A binder for this site on a Streptomyces acyl-CoA synthetase has to cover aromatic and aliphatic side chains while also satisfying the backbone groups and charges of both signs that lie among them. All structures and outcomes described here are computed predictions, and none comes from an experiment.

Target sequence: MLVLGGQVLRGYWDPAGGVVPPGADGWLATGDLGALDDDGYLTITGRKKEILVTSGGKNVAPAPLESWLRAHPLISQCLVVGDRRPYVGALLTLDAEGVAHWRRMRGGNVAPAGPPAGDEELREVLQRAVDEANRLVSRPESIRRFAILPVDFTEEAGRLTPSMKLRREAIMRDFAREIEGLYAR

Starting minibinder, 92 residues: SEEEERREFLIHRILRQMRRLFADKDIKIKEEETRKELEKASTESLMLFYLEVIAQALGQRLTEGQIRAVLAFVVDPEEAEATVRRAIEADR

Folding the sequences together gives this model.
Amino acid sequence: MLVLGGQVLRGYWDPAGGVVPPGADGWLATGDLGALDDDGYLTITGRKKEILVTSGGKNVAPAPLESWLRAHPLISQCLVVGDRRPYVGALLTLDAEGVAHWRRMRGGNVAPAGPPAGDEELREVLQRAVDEANRLVSRPESIRRFAILPVDFTEEAGRLTPSMKLRREAIMRDFAREIEGLYAR
Amino acid sequence: SEEEERREFLIHRILRQMRRLFADKDIKIKEEETRKELEKASTESLMLFYLEVIAQALGQRLTEGQIRAVLAFVVDPEEAEATVRRAIEADR
């Protein structure tokens, strides 16, 4: 059970004593850490690190870009693409509640401006978010184009696992047209 | 009210980030209990906790610029400045 002031929440933020890390040995004190396979590979989550390789031969780790973009108040999910492509791209889904909040902040009780794909101000905000994410990586690893998807990823549509992880292959299959659009002239 | 909308937005974003953070560890949060605890916190505590959950999800501390970018969606710049300073000091 997770509560404010519990192990995890109090360990992250304690104004009286500063930040106290959970799990004093650098592990998060869960049963899901520390497994080794027979060849000695170990990840924090027991997963191998995912890497894509552009057609120019650059290795790109999607995770730093995806993690920063998912943290953005308007973004729900992010899938970085570009394996065997000339550059890195991204698919973004929107946090509908976040977008509604942002629209109210801009102009009070303004009616929805229409579909998010046609909202130029929203796209400009997301472009700035992508630019900030790109500061985490080298220029060859940077996201050059992104598409805003009309729907979020859900478990019901087969795009998330029950544990809320992206099913990358399913998403790439379902949104292949949008991905190709990132690389069209 | 504007304050109620701000708090609902923060709680929504905090829960979303916590789901993601603990999904990577195969831990499912208890949403109702967590929401009830978040509803007890002050708005400033919610903002600071939101920034902390983001930092944990990234696996690194947020820069001052990143903190400002997130808070720009919650409060106006003048109100955000005090929270920015507290977030920076708390990293020490």
């Amino acid at each position: 059970m997770l509560v404010l002031g519990g192990q995890v929440l109090r360990g992250y933020w304690d104004p009286a004593g500063g930040v106290v890390p959970p799990g004093a040995d650098g592990w998060l004190a869960t049963g899901d850490l520390g497994a080794l396979d027979d060849d000695g590979y170990l990840t924090i989550t027991g997963r191998k690190k995912e890497i894509l390789v552009t057609s120019g031969g650059k290795n790109v780790a999607p995770a730093p870009l995806e993690s920063w973009l998912r943290a953005h108040p308007l973004i729900s999910q992010c899938l970085v693409v570009g394996d065997r492509r000339p550059y890195v791209g991204a698919l973004l889904t929107l946090d509908a509640e976040g977008v509604a909040h942002w629209r109210r902040m801009r102009g009070g009780n303004v009616a929805p401006a229409g579909p998010p794909a046609g909202d130029e101000e929203l796209r400009e905000v997301l472009q700035r978010a992508v630019d900030e994410a790109n500061r985490l990586v080298s220029r060859p690893e940077s996201i050059r184009r992104f598409a805003i998807l009309p729907v979020d990823f859900t478990e019901e549509a087969g795009r998330l696992t029950p544990s809320m992880k992206l099913r990358r292959e399913a998403i790439m299959r379902d949104f292949a047209r949008e991905i190709e659009g990132l690389y069209a002239r | 009210s504007e304050e109620e909308e701000r708090r609902e937005f923060l709680i929504h974003r905090i829960l979303r980030q916590m789901r993601r953070l603990f999904a990577d560890k195969d831990i499912k949060i208890k949403e109702e209990e967590t929401r009830k605890e978040l509803e007890k916190a002050s708005t400033e505590s919610l903002m600071l906790f939101y920034l902390e959950v983001i930092a944990q999800a990234l696996g690194q501390r947020l820069t001052e610029g990143q903190i400002r970018a997130v808070l720009a969606f919650v409060v106006d710049p003048e109100e955000a400045e005090a929270t920015v300073r507290r977030a920076i000091e708390a990293d020490r």

The binder's first helix runs past target R70, D95 and H101, while its third and fourth helices meet the surface around target W68. Each candidate is made from the working design, the best so far, and compared with it. Mutations are always in the binder, and target residues are labelled as such. The modelled pose generally shifts between candidates, so contacts can change far from a mutation.

F9L/E37M is predicted to bind far more weakly. In helix 1, F9 lies against target G98 and H101, whereas leucine reaches only H101. Binder R13 also loses its hydrogen bond to the backbone of target A71, while M37 in helix 2 gains contact with target V3. A flat ring may cover the surface over a glycine better than a branched side chain, although either mutation could contribute.

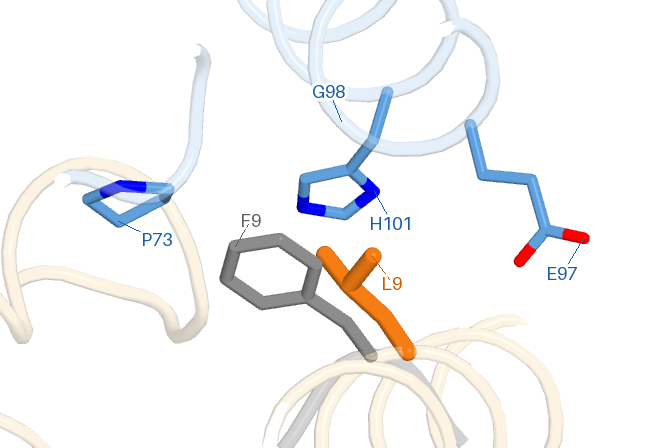
F9L near target G98 and H101, with the old side chain in gray, the new one in orange and target residues in blue. Here and below, any dashes link polar atoms that lie close in one sampled model; the text follows the consensus of the predictions, so the two can differ.

For F9L/L48V, the predicted effect is negative. Leucine again gives up target G98, and the same R13 hydrogen bond disappears. V48, at a helix 3 position that had no stable contact, only grazes target V3. Seeing the same losses with a different partner mutation points toward F9L as the cause, without isolating it. The starting sequence remains the working design.

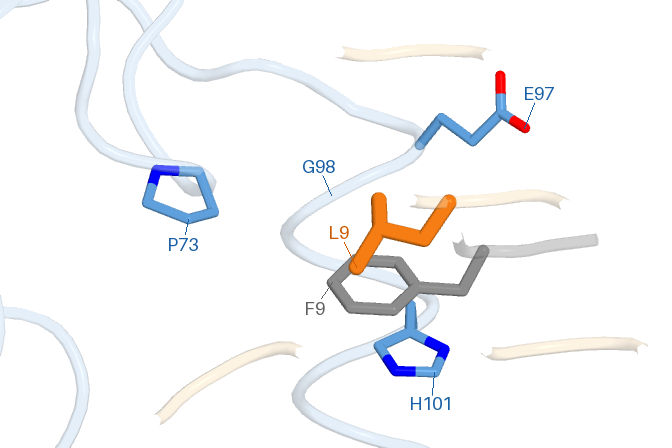
F9L beside target P73, E97, G98 and H101.

A69S is predicted to boost binding. The alanine in helix 4 has no lasting contact, but serine forms a hydrogen bond to target E132. Its hydroxyl offers the carboxylate a donor with little added bulk, which plausibly explains the gain from this single mutation. S69 enters the working design.

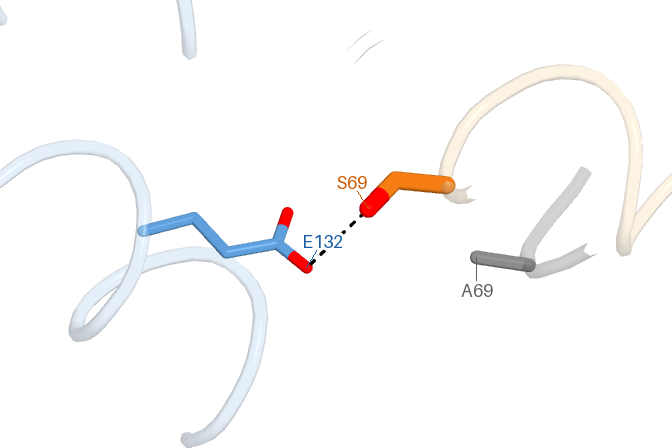
A69S and target E132.

L38F/R61I is predicted to bind worse. Position 38 moves from target P21 to P22. In a binder loop, R61 has a backbone hydrogen bond to target Y41, while isoleucine only brushes target L2. New contacts appear elsewhere, but R13 loses its bond to the backbone of target A71 and F73 loses contact with target H72. These indirect losses may matter as much as the local ones, and neither mutation is kept.

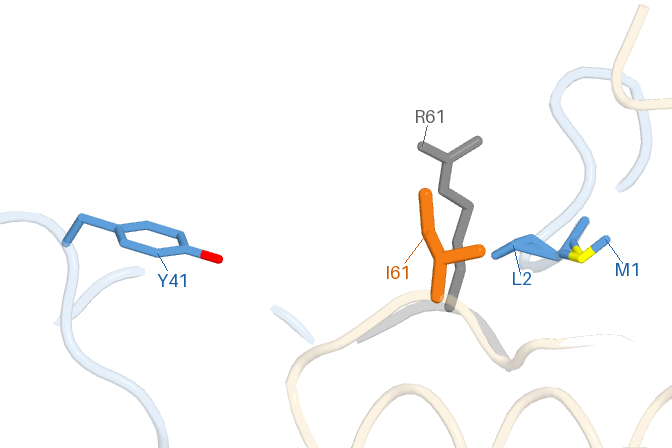
R61I near target M1, L2 and Y41.

E2R leaves predicted binding about the same. Neither side chain at this position near the start of helix 1 engages the target steadily, so the reversed charge appears to have no partner to act on. The working design retains E2.

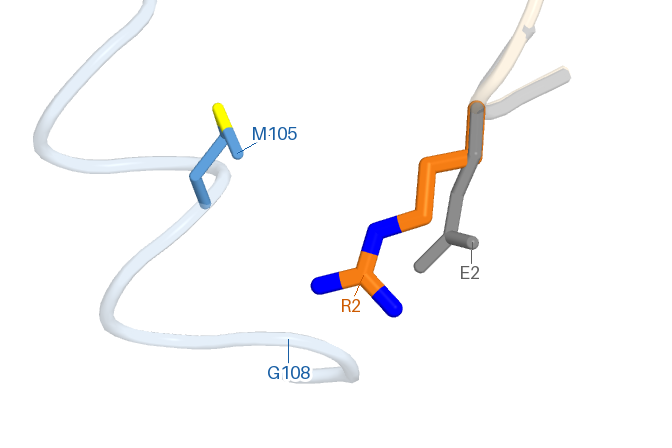
E2R near target M105 and G108, with the old binder laid onto the new pose.

F9Y/E52Q is predicted to diminish binding greatly. Beforehand, F9 touches target G98 and H101, and E52 in helix 3 touches target L4. Afterward, the binder cannot be placed reliably, so there are no new contacts to interpret. The tyrosine hydroxyl may be hard to accommodate where phenylalanine fits closely, but removing the charge at position 52 could also be responsible. Both are dropped.

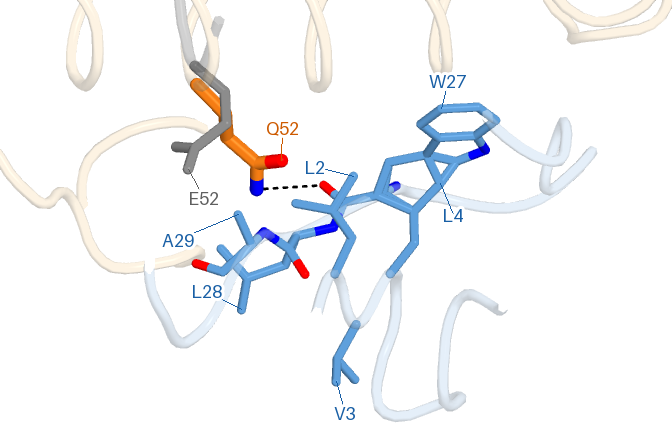
E52Q with target L4, W27, L28 and their neighbours.

With D24Y/F73Y, the predicted effect is neutral. At the end of helix 1, Y24 rests against target I44 and R47, where aspartate made only marginal contacts. In helix 4, Y73 keeps target H72, P73, W102 and V125, but loses target L74 and a backbone hydrogen bond to target H101. A gain and a loss may cancel, or both may be unimportant. The working design is unchanged.

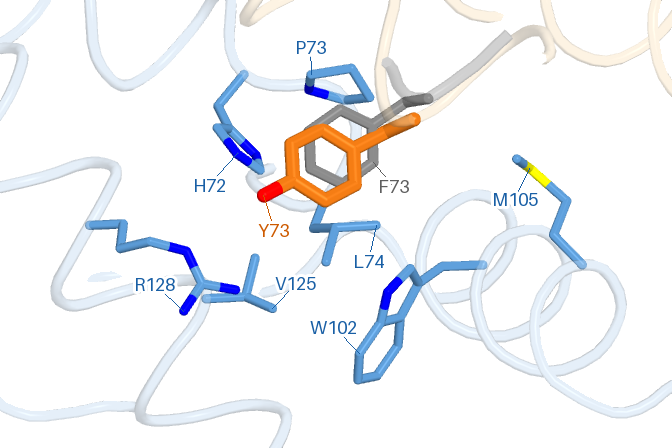
F73Y among target H72, P73, L74, W102 and V125.

F22V is predicted to bind about as well as the working design. The helix 1 phenylalanine leans on target W13 and V19, and the smaller valine holds neither. That aromatic contact therefore seems to contribute little, a reminder that a visible contact need not be an important one. F22 stays.

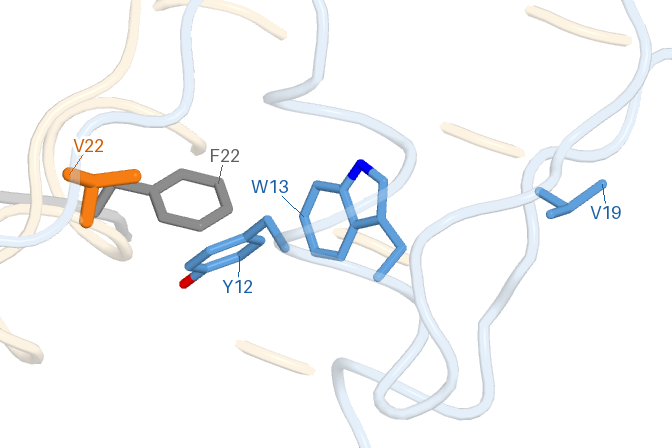
F22V beside target Y12, W13 and V19.

L21M makes no appreciable difference to predicted binding. One hydrophobic side chain replaces another of similar size in helix 1, and neither has a persistent target contact. The mutation is not carried forward.

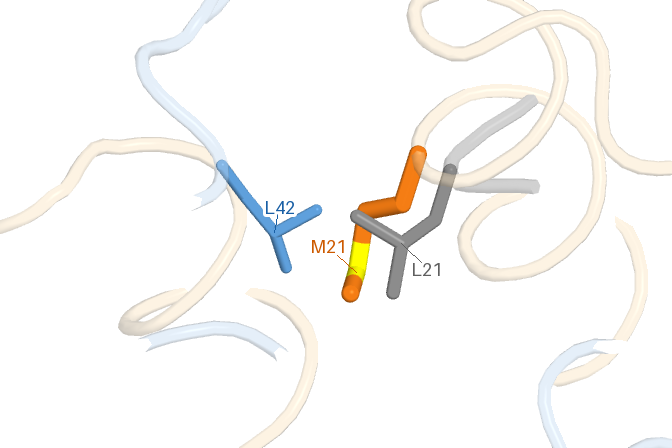
L21M near target L42.

The predicted effect of L38V/Q66I is neutral. Position 38 trades target P21 for L4, and in helix 4 isoleucine lies against target W68 just as glutamine does. A more hydrophobic neighbour for the tryptophan brings no evident benefit, though losses elsewhere could mask one, including the bond from S69 to target E132. Neither mutation is adopted.

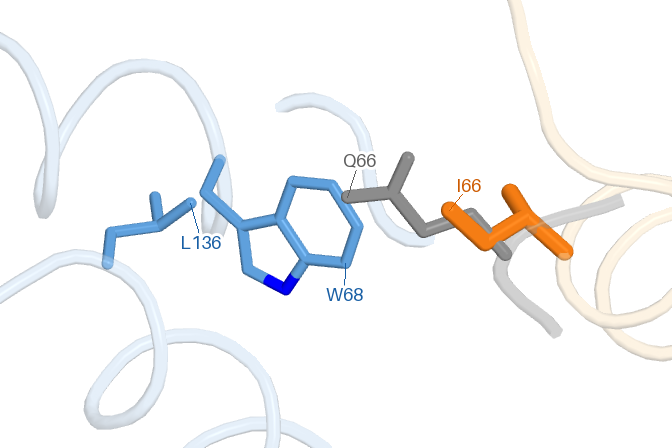
Q66I with target W68 and L136.

K25S/R68D is predicted to bind much worse. K25, at the end of helix 1, donates a hydrogen bond to the backbone of target T43, which the shorter serine does not replace. Position 68 in helix 4 has no stable target contact in either form, and D24 actually gains a salt bridge to target K165. The contacts hardly explain so large a drop. The more negative net charge or reduced helix stability might contribute, and the pair is set aside.

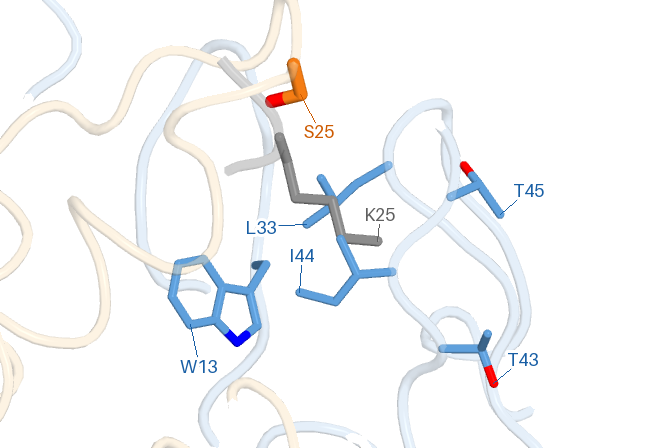
K25S near target T43, I44 and T45.

Q56N/V70M leaves predicted binding essentially level. Shortening residue 56 in helix 3 removes its contact with target L42. In helix 4, V70 only skims target W68 and P73, whereas methionine extends over target W68, A71 and H72. The added coverage may simply offset the loss, and the working design takes neither change.

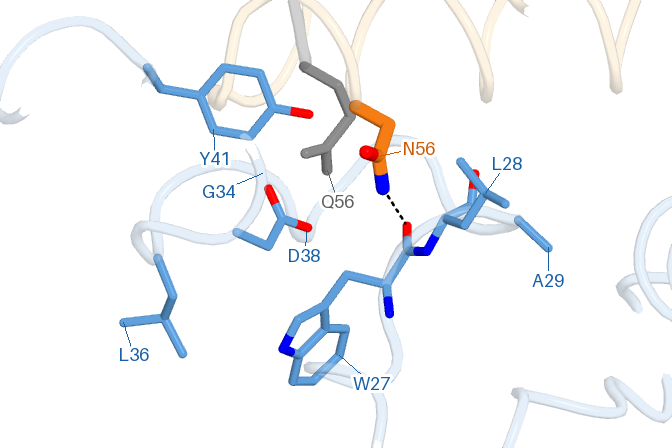
Q56N with target L28, G34, L36, Y41 and nearby residues.

S45V/L48R is predicted to bind neither better nor worse. Both positions are in helix 3. Residue 45 stays out of steady contact, and R48 makes only a glancing approach to target L4. Q56 picks up target L33 with no evident benefit. These positions seem peripheral, and both remain as they were.

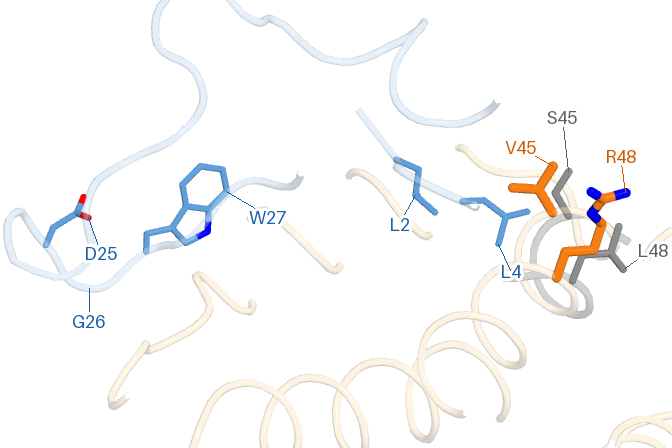
L48R and S45V near target L2, L4, D25 and W27.

R13M/L48Y is predicted to bind more weakly. R13 in helix 1 hydrogen bonds to the backbone of target R70, A71, H72 and I75, forms a salt bridge with target D95, and lies against target P73. Methionine preserves only the proline contact. Binder R16 takes over much of the backbone bonding but gives up target S76. Since Y48 has no steady contact, losing the guanidinium group at position 13 is the likelier cause. Both mutations are rejected.

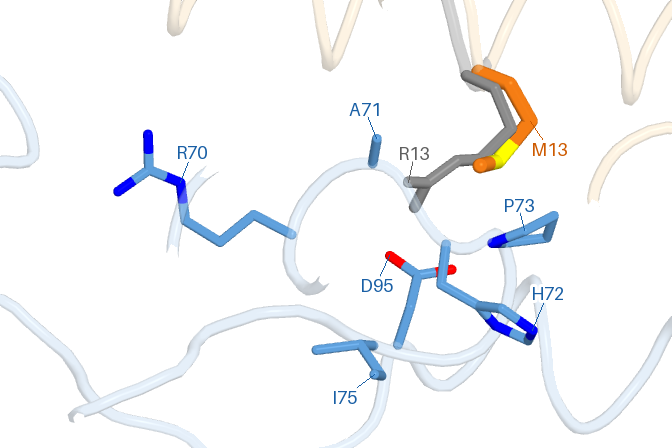
R13M beside target R70, A71, H72, P73, I75 and D95.

For R16K/V70I, the predicted effect is positive. K16 in helix 1 keeps the hydrogen bond to target S76 but gives up arginine's salt bridge with target D95, which R13 still engages. Isoleucine, a little larger than valine, turns a marginal contact with target W68 into a steady one. Elsewhere, F9 reaches target E97, L21 meets target I44, and D26 bonds to target S163. The benefit could come from either mutation or the accompanying shift, and both join the working design.

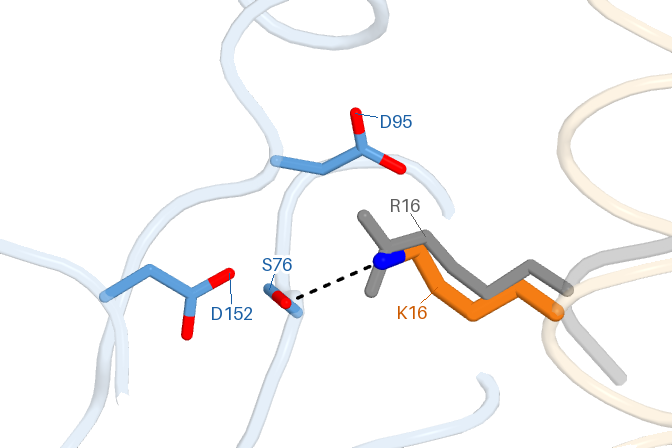
R16K with target S76, D95 and D152.

R13W/K30L is predicted to diminish binding. Tryptophan sits against target A71 and P73 and bonds to the A71 backbone, but arginine's other backbone bonds and its salt bridge are gone. K16 and Q17 also lose their hydrogen bonds to the target. Loop residue 30 makes only faint contact before and after. As with methionine, hydrophobic contact seems a poor substitute for a charged group that donates in several directions. The working design keeps R13 and K30.

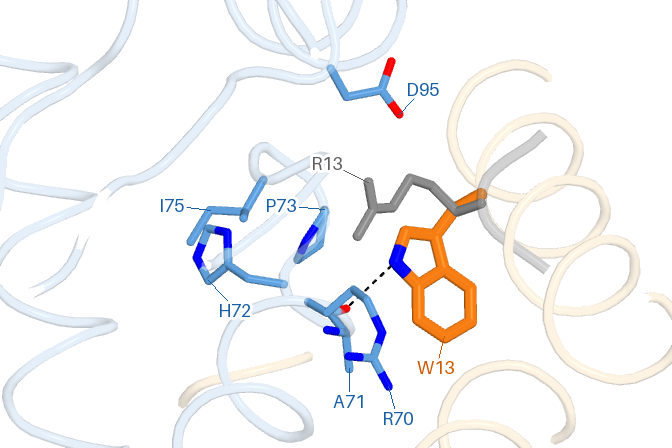
R13W among target R70, A71, H72, P73, I75 and D95.

R19Q/R20N is predicted to bind more tightly. In helix 1, R19 has no stable partner, whereas glutamine bonds to the backbone of target S163 and fits against target S163 and M164. R20 holds a positive charge close to target R70, and asparagine keeps that contact without the charge. Binder D26 loses its own bond to target S163. Both the new glutamine contacts and relief of repulsion are plausible contributors, and the pair is carried forward.

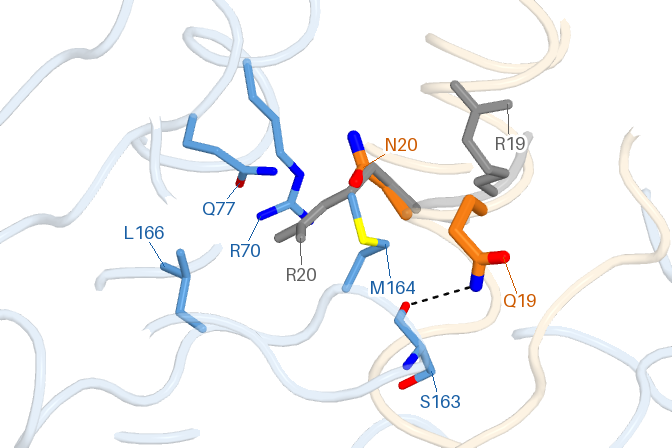
R20N and R19Q near target R70, S163 and M164.

R6L is predicted to bind better. Arginine and leucine alike make only slight contact with target H101 from helix 1. Elsewhere, I70 moves from target W68 to P73, F9 loses target P73, and Y50 loses a bond to the backbone of target A71. These contacts do not explain the improvement, although removing a positive charge from the region facing target H101 and R104 might help. L6 is kept.

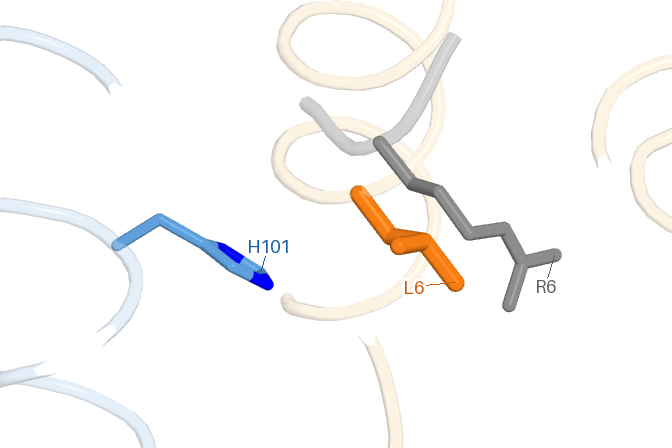
R6L beside target H101.

The best design overall is R6L/R16K/R19Q/R20N/A69S/V70I. It is predicted to bind far more tightly than the start, and its interface is modelled with confidence.

Final sequence: SEEEELREFLIHRILKQMQNLFADKDIKIKEEETRKELEKASTESLMLFYLEVIAQALGQRLTEGQIRSILAFVVDPEEAEATVRRAIEADR

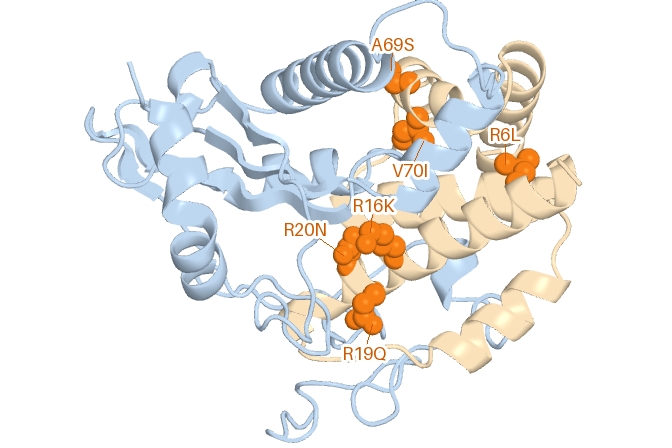
The final complex, with the target in pale blue, the binder in pale orange and side chains that differ from the start as orange spheres.

The predictions favor an interface carried by binder helices 1 and 4. In helix 1, they favor arginine at position 13, which serves both the target backbone between R70 and I75 and target D95, and phenylalanine at position 9 over target G98 and H101. Every candidate replacing either is predicted to bind worse, though each carries a second mutation. Further along, the preferred combination has lysine at 16 bonding to target S76, and neutral amides at 19 and 20 facing target S163 and R70. Leucine is preferred to arginine at position 6.

In helix 4, the predictions favor a small hydrogen bond donor at 69 for target E132. The best design also has isoleucine at 70, supported only together with K16, and an aromatic ring at 73 against target P73, W102 and V125. The changes to avoid are trading the polar network of R13 for hydrophobic bulk, altering the ring of F9, and the pairs K25S/R68D and L38F/R61I. Positive charge beside target R70 is probably also best left out. The substitutions tried at binder positions 2, 21, 22 and 45 make little difference to predicted binding.